Researcher: The target is an HTH luxR-type domain-containing protein from a Poribacteria bacterium: MPKRVSAKQLLTACRMSFDGKSNREIANALDFSETTVSNWRKLDIWQEFEAELIDAYKQKVLNLESVTPS

The starting binder is a nanobody, numbered sequentially along its chain: QVQLQESGGGLVQAGGSLRLTCALSERDDDLEVLGWFRQPPGKEREFVASLFWSSDITHYTDSVKGRFTISRDNAENTLYLQMNSLKTEDTAVYYCAATASVRFRDRGEIDYWGQGTQVTVSS

Predicted complex (target, then binder):
Amino acid sequence: MPKRVSAKQLLTACRMSFDGKSNREIANALDFSETTVSNWRKLDIWQEFEAELIDAYKQKVLNLESVTPS
Amino acid sequence: QVQLQESGGGLVQAGGSLRLTCALSERDDDLEVLGWFRQPPGKEREFVASLFWSSDITHYTDSVKGRFTISRDNAENTLYLQMNSLKTEDTAVYYCAATASVRFRDRGEIDYWGQGTQVTVSS
Repeated sequence: MPKRVSAKQLLTACRMSFDGKSNREIANALDFSETTVSNWRKLDIWQEFEAELIDAYKQKVLNLESVTPS
Repeated sequence: QVQLQESGGGLVQAGGSLRLTCALSERDDDLEVLGWFRQPPGKEREFVASLFWSSDITHYTDSVKGRFTISRDNAENTLYLQMNSLKTEDTAVYYCAATASVRFRDRGEIDYWGQGTQVTVSS
């Protein structure tokens, strides 16, 4: 049976991936296998978090540029 | 140990609204997923809604989408469930729930439960 997956660790891994960390770097940081991290990326909740992070980044970029062009 | 205390249940006519409140005694950063389950008469406890505390990502069971809204107040350490357009089928004991698990829809994966608050929707 697979071990219980922590929502907080999955969120942390997703943020690390968004910041450009590899599956190996994430696995080492959180003390999991690369296979485990790869499987996490397939979860619906991972894809939802990824979409939220992308959207938040786009909003930050839009806010910085929407007030006054340099 | 976190303790969960629900309030706001009661008797309401179909089409009405109720707002449930869940007070958390403390914030445990490992308990990322907060939510609501319900137990209709004669049935098993079932998932209703959840909120991821650090991201505000929410999930709802299909039968409540568009009618129920989960939210939170970080300063008051409080979770809410706004229930609109109530139906008799929504009659149940509602439980606040907290878990560290991504399997937050599975009642067996819930780490902490409140004591429950009765919601009765009359026709």

How does it sit?

Modeller: All structures and binding effects here are computed, not measured. The binder's CDR3 follows the target's N-terminal loop, with backbone hydrogen bonds from A100 to target A7 and from V102 to target V5, while D111 forms a salt bridge with target R4. In CDR1, D30 pairs with target K8. In CDR2, F52, I57 and H59 rest on the target's helices.

Researcher: The first trial changes S54 in CDR2, which grazes target L11 and R15. With S54R as the only difference, would predicted binding stay the same?

Modeller: No, it would fall sharply, and no reliable pose emerges. Arginine may be too bulky here, or repelled by target R15.

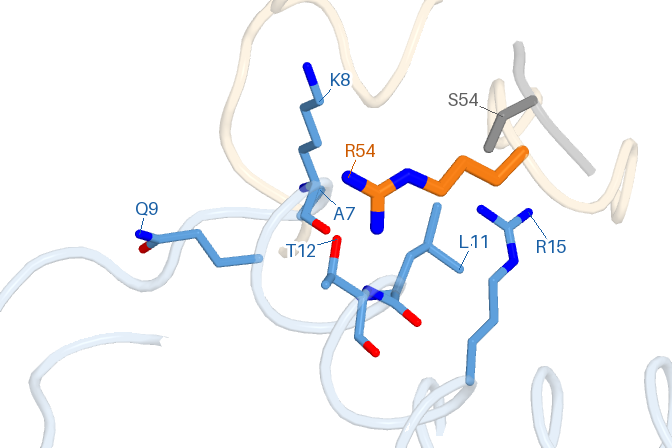
S54R overlaid on the earlier pose near target L11 and R15, with the old side chain gray, the new one orange and target residues blue. Each close-up shows one of several predicted models, with close polar atoms joined by dashes; the text goes by what most predictions agree on, which may be fewer bonds.

Researcher: S101 in CDR3 lies against target R4. Is it true that S101R would leave binding unaffected?

Modeller: No, predicted binding drops steeply, and the placement becomes uncertain. A long, positive side chain probably crowds and repels target R4.

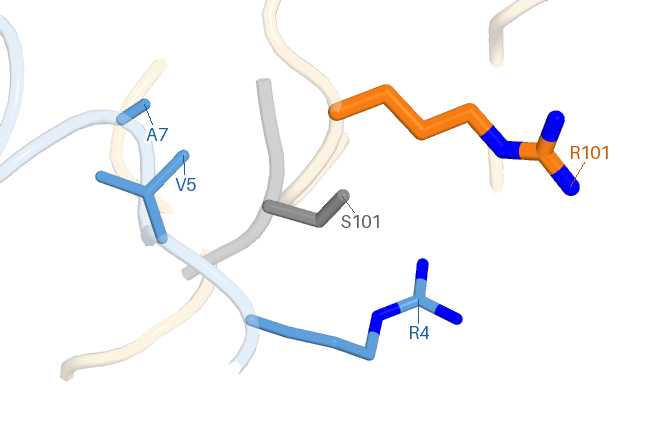
S101R beside target R4, V5 and A7.

Researcher: T99 in CDR3 only brushes target R4. Following T99S, how does the binder compare with the running best, still the starting design?

Modeller: It is predicted to bind better, so S99 stays. Serine still just brushes target R4, but binder V102 gains contact with target I45. Binder I57 leaves target E52, which gains a backbone-mediated hydrogen bond with binder D56. Losing a methyl group may let the loops settle differently.

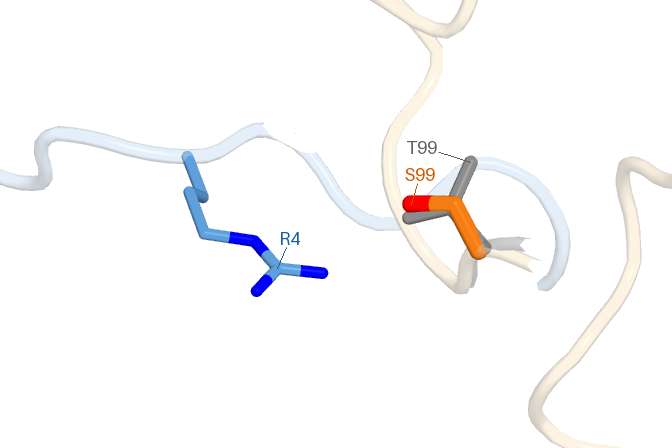
T99S beside target R4.

Researcher: That hydrogen bond leaves D56 in CDR2 close to target E52, and both are negative. What do you predict for D56R?

Modeller: Probably stronger engagement, and R56 joins the running best. It keeps the hydrogen bond and lies against target E52. No salt bridge appears, so relief of repulsion and added contact are the likely gains.

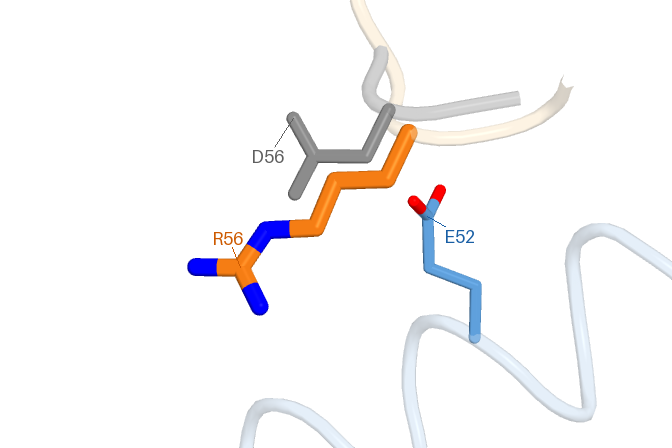
D56R beside target E52.

Researcher: V102 in CDR3 bonds to the backbone of target V5 and touches V5, A7 and I45. If only V102I differed, would binding hold steady?

Modeller: No, it is expected to increase, and I102 is kept. Those contacts remain, and isoleucine also reaches target L10. One extra carbon seems to fill this hydrophobic patch better.

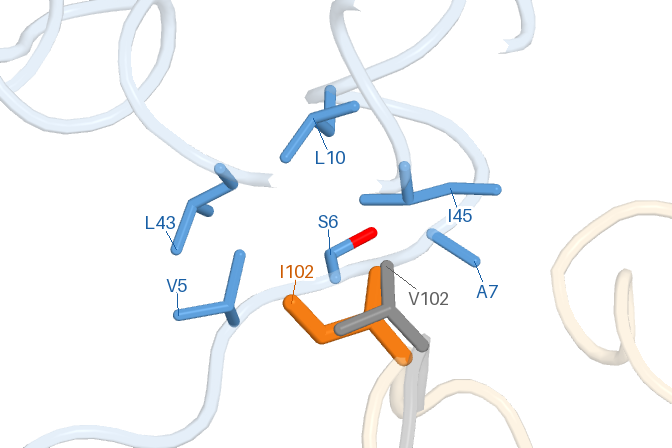
V102I among target V5, A7, L10 and I45.

Researcher: Next door, binder R103 has no consistent contact with the target. Would R103P leave binding untouched?

Modeller: No, predicted binding falls a long way, with no dependable pose. Proline restricts the backbone and may distort it beside the hydrogen bond from I102.

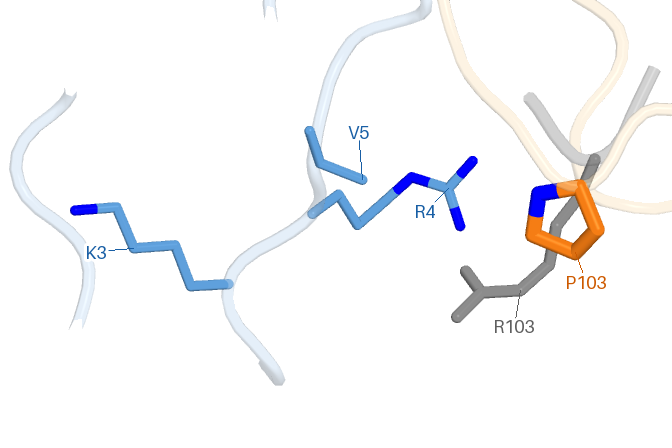
R103P near target K3, R4 and V5.

Researcher: Back to binder S101, against target R4. How does S101M compare with the running best?

Modeller: It is modelled as binding much worse. Methionine still touches target R4, but binder E109 no longer does, and binder I102 loses its hydrogen bond and packing with target V5. Bulk alone, without charge, seems enough to disturb the loop.

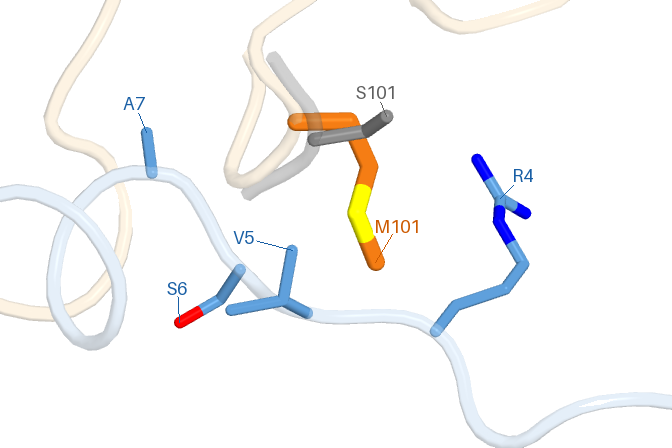
S101M beside target R4, V5, S6 and A7.

Researcher: And what would S101G, removing that serine side chain beside target R4, do to engagement?

Modeller: Probably little, so serine stays. Glycine lightly touches target R4, V5 and A7. Binder E109 gains a backbone-mediated hydrogen bond with target R4, while binder I102 loses target L10. Smallness appears to matter more than the hydroxyl.

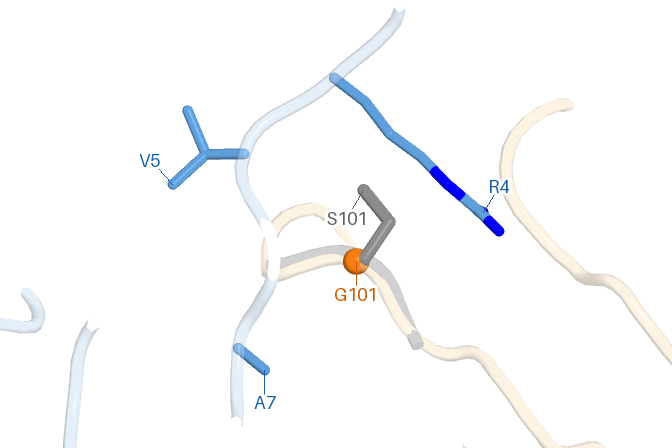
S101G beside target R4, V5 and A7.

Researcher: D111 in CDR3 makes the salt bridge with target R4. With D111T alone, would binding be the same?

Modeller: No, a large decrease is predicted, and the pose is unresolved. Neutral threonine cannot replace a charge pairing that probably anchors CDR3.

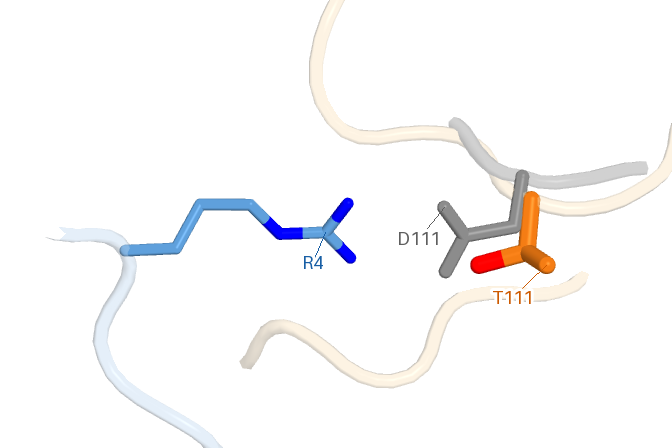
D111T overlaid on the earlier pose beside target R4.

Researcher: S55 in CDR2 now rests on target F49. Is binding indifferent to S55G?

Modeller: No, the computed binding drops heavily, without a convincing pose. Glycine may both give up that contact and loosen the loop.

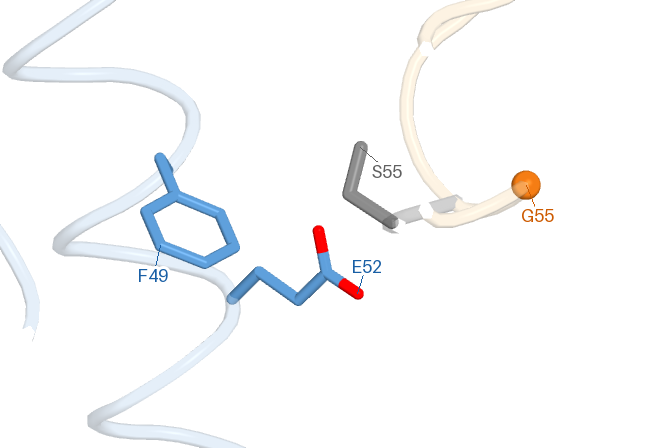
S55G overlaid on the earlier pose near target F49 and E52.

Researcher: Another trial changes binder S101, still touching target R4. How does S101E fare against the running best?

Modeller: Its predicted binding is much weaker. Glutamate does form a salt bridge with target R4, but binder E109 loses its contact there. As with arginine and methionine, size is the likely problem, and a complementary charge does not compensate.

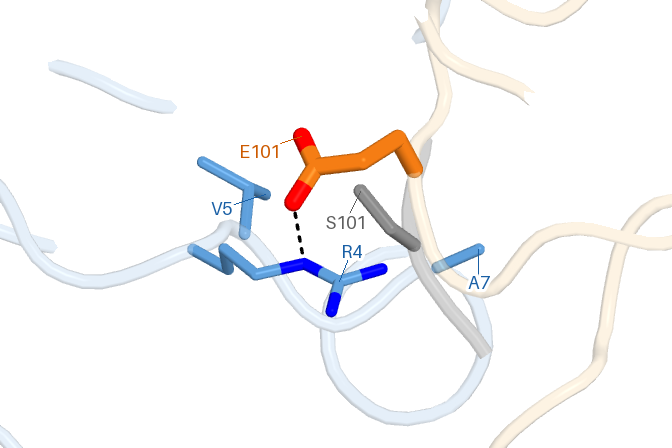
S101E beside target R4, V5 and A7.

Researcher: V33 in CDR1 makes only slight contact with target A7. What is your prediction for V33P?

Modeller: Probably far weaker engagement, with no trustworthy placement. So slight a contact hardly explains that; proline may upset the backbone supporting the loop.

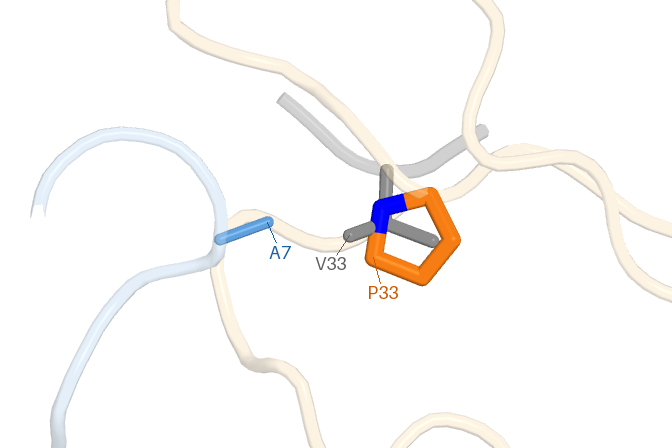
V33P near target A7.

Researcher: Binder R56 lies against target E52 and keeps that backbone-mediated bond. Would binding be unchanged with R56I?

Modeller: No, it is expected to decrease greatly, and no clear pose forms. Isoleucine also avoids aspartate's repulsion, so that alone is not enough. A branched, nonpolar side chain may suit neither this turn nor its acidic neighbour.

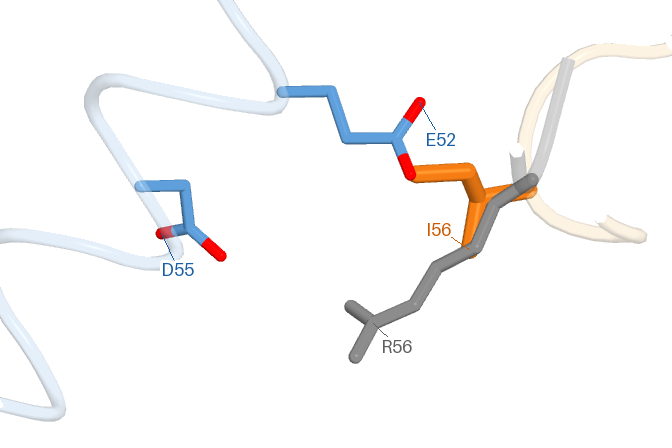
R56I overlaid on the earlier pose near target E52 and D55.

Researcher: F52 in CDR2 covers target A7, L11 and I45. Is it true that F52D would make no difference?

Modeller: No, predicted binding plunges, and the binder has no well-defined position. Aspartate removes the ring and presumably puts a charge against a hydrophobic surface.

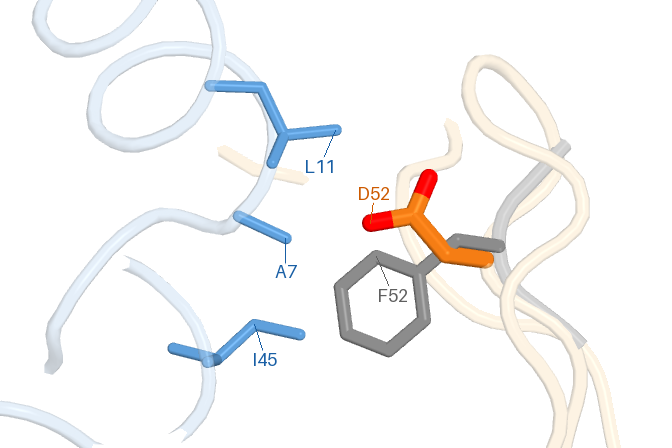
F52D beside target A7, L11 and I45.

Researcher: Binder R103 still lacks a lasting target contact. After R103N, how does the binder compare?

Modeller: It is predicted to bind better, and N103 enters the running best. Asparagine has no lasting contact either, so contacts do not explain the gain. It may remove a positive charge near target K3 and R4 without proline's backbone restriction.

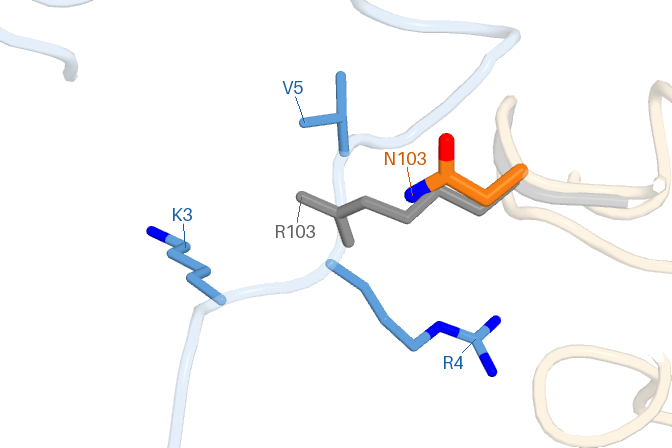
R103N near target K3, R4 and V5.

Researcher: Returning to binder F52, over target A7, L11 and I45, what would F52Y do?

Modeller: Probably nothing appreciable to engagement, so phenylalanine stays. Tyrosine covers the same residues, suggesting that the ring is what matters.

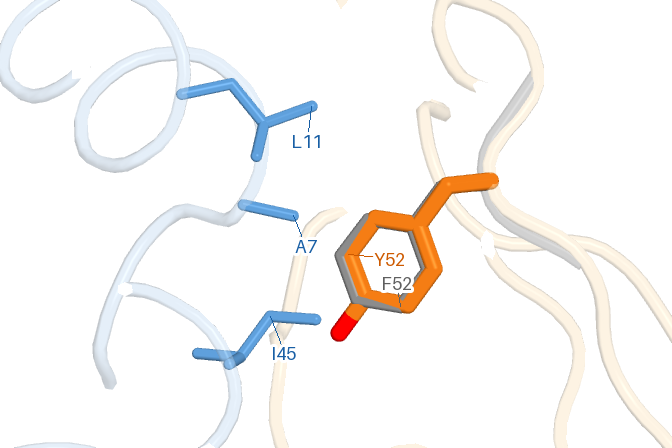
F52Y beside target A7, L11 and I45.

Researcher: In the running best, I102 touches target V5 and A7 and bonds to the V5 backbone. Would binding stay level with I102W?

Modeller: No, a steep decline is predicted. Tryptophan reaches further, to target L10, L43 and I45, but the backbone bond disappears, as does the salt bridge from binder D30 to target K8. The large ring probably pushes the binder out of position.

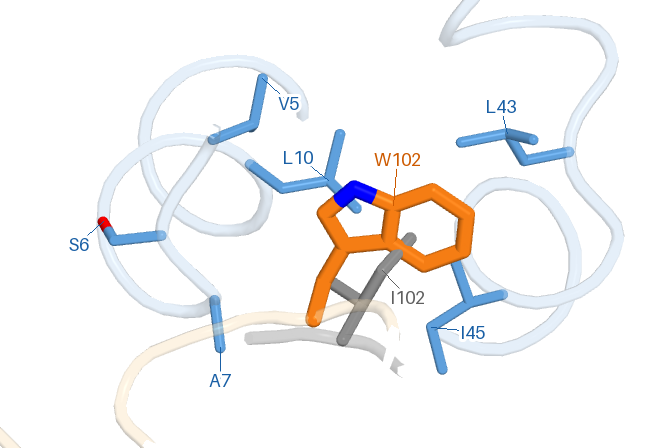
I102W among target V5, A7, L10, L43 and I45.

Researcher: I57 in CDR2 sits on target E48 and F49. Would I57F leave binding as it is?

Modeller: No, modelled binding drops markedly. Phenylalanine keeps both contacts, but binder H59 loses its hydrogen bond and packing with target E48, and binder E109 leaves target R4. Again, extra bulk seems to displace other contacts.

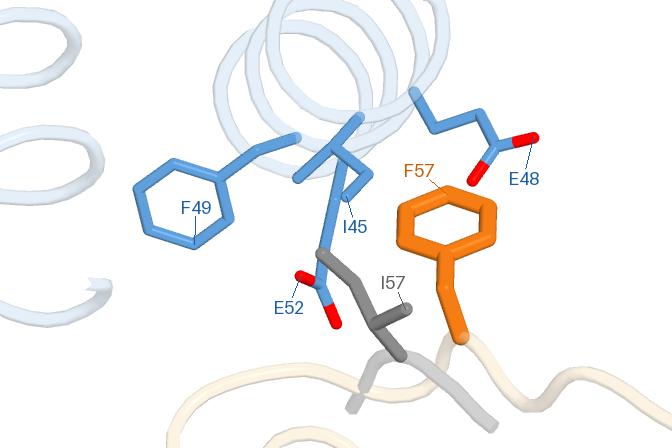
I57F beside target I45, E48, F49 and E52.

Researcher: Which design is best overall?

Modeller: The one carrying T99S, D56R, V102I and R103N. It is predicted to bind far better than the start, with a confidently modelled interface. Its sequence is: QVQLQESGGGLVQAGGSLRLTCALSERDDDLEVLGWFRQPPGKEREFVASLFWSSRITHYTDSVKGRFTISRDNAENTLYLQMNSLKTEDTAVYYCAASASINFRDRGEIDYWGQGTQVTVSS

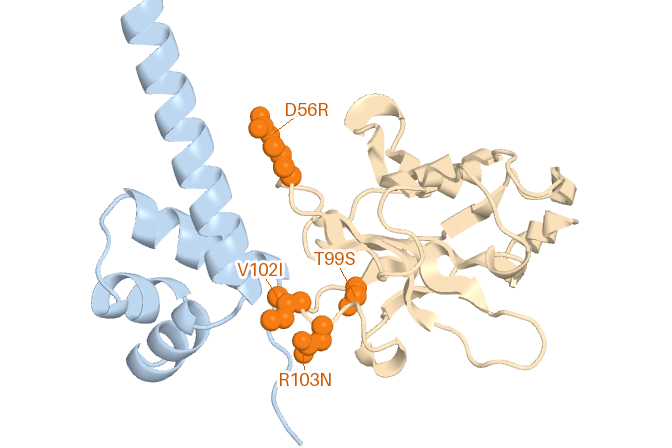
The final complex, with the target pale blue, the binder pale orange and the changed side chains as orange spheres.

Researcher: So what does this target want from a binder?

Modeller: The predictions favor acidic partners for target R4: binder D111, and E109, which also forms a salt bridge in the final design. They favor a CDR3 backbone bonded to target V5 and A7, with serine at binder position 99, serine or glycine at 101, isoleucine at 102 and asparagine at 103.

In CDR2, they favor an aromatic ring at 52 over target A7, L11 and I45, serine at 55 and isoleucine at 57 against target F49, and arginine at 56 beside target E52. Binder D30 and H59 supply polar links to target K8 and E48, though neither is changed in any trial.

They disfavor long side chains at binder position 101, large rings at 57 or 102, proline at 33 or 103, and glycine at 55. Aspartate at 52, arginine at 54, isoleucine at 56 and giving up D111 also fare poorly. A new contact can cost more than it adds when it displaces existing hydrogen bonds and packing.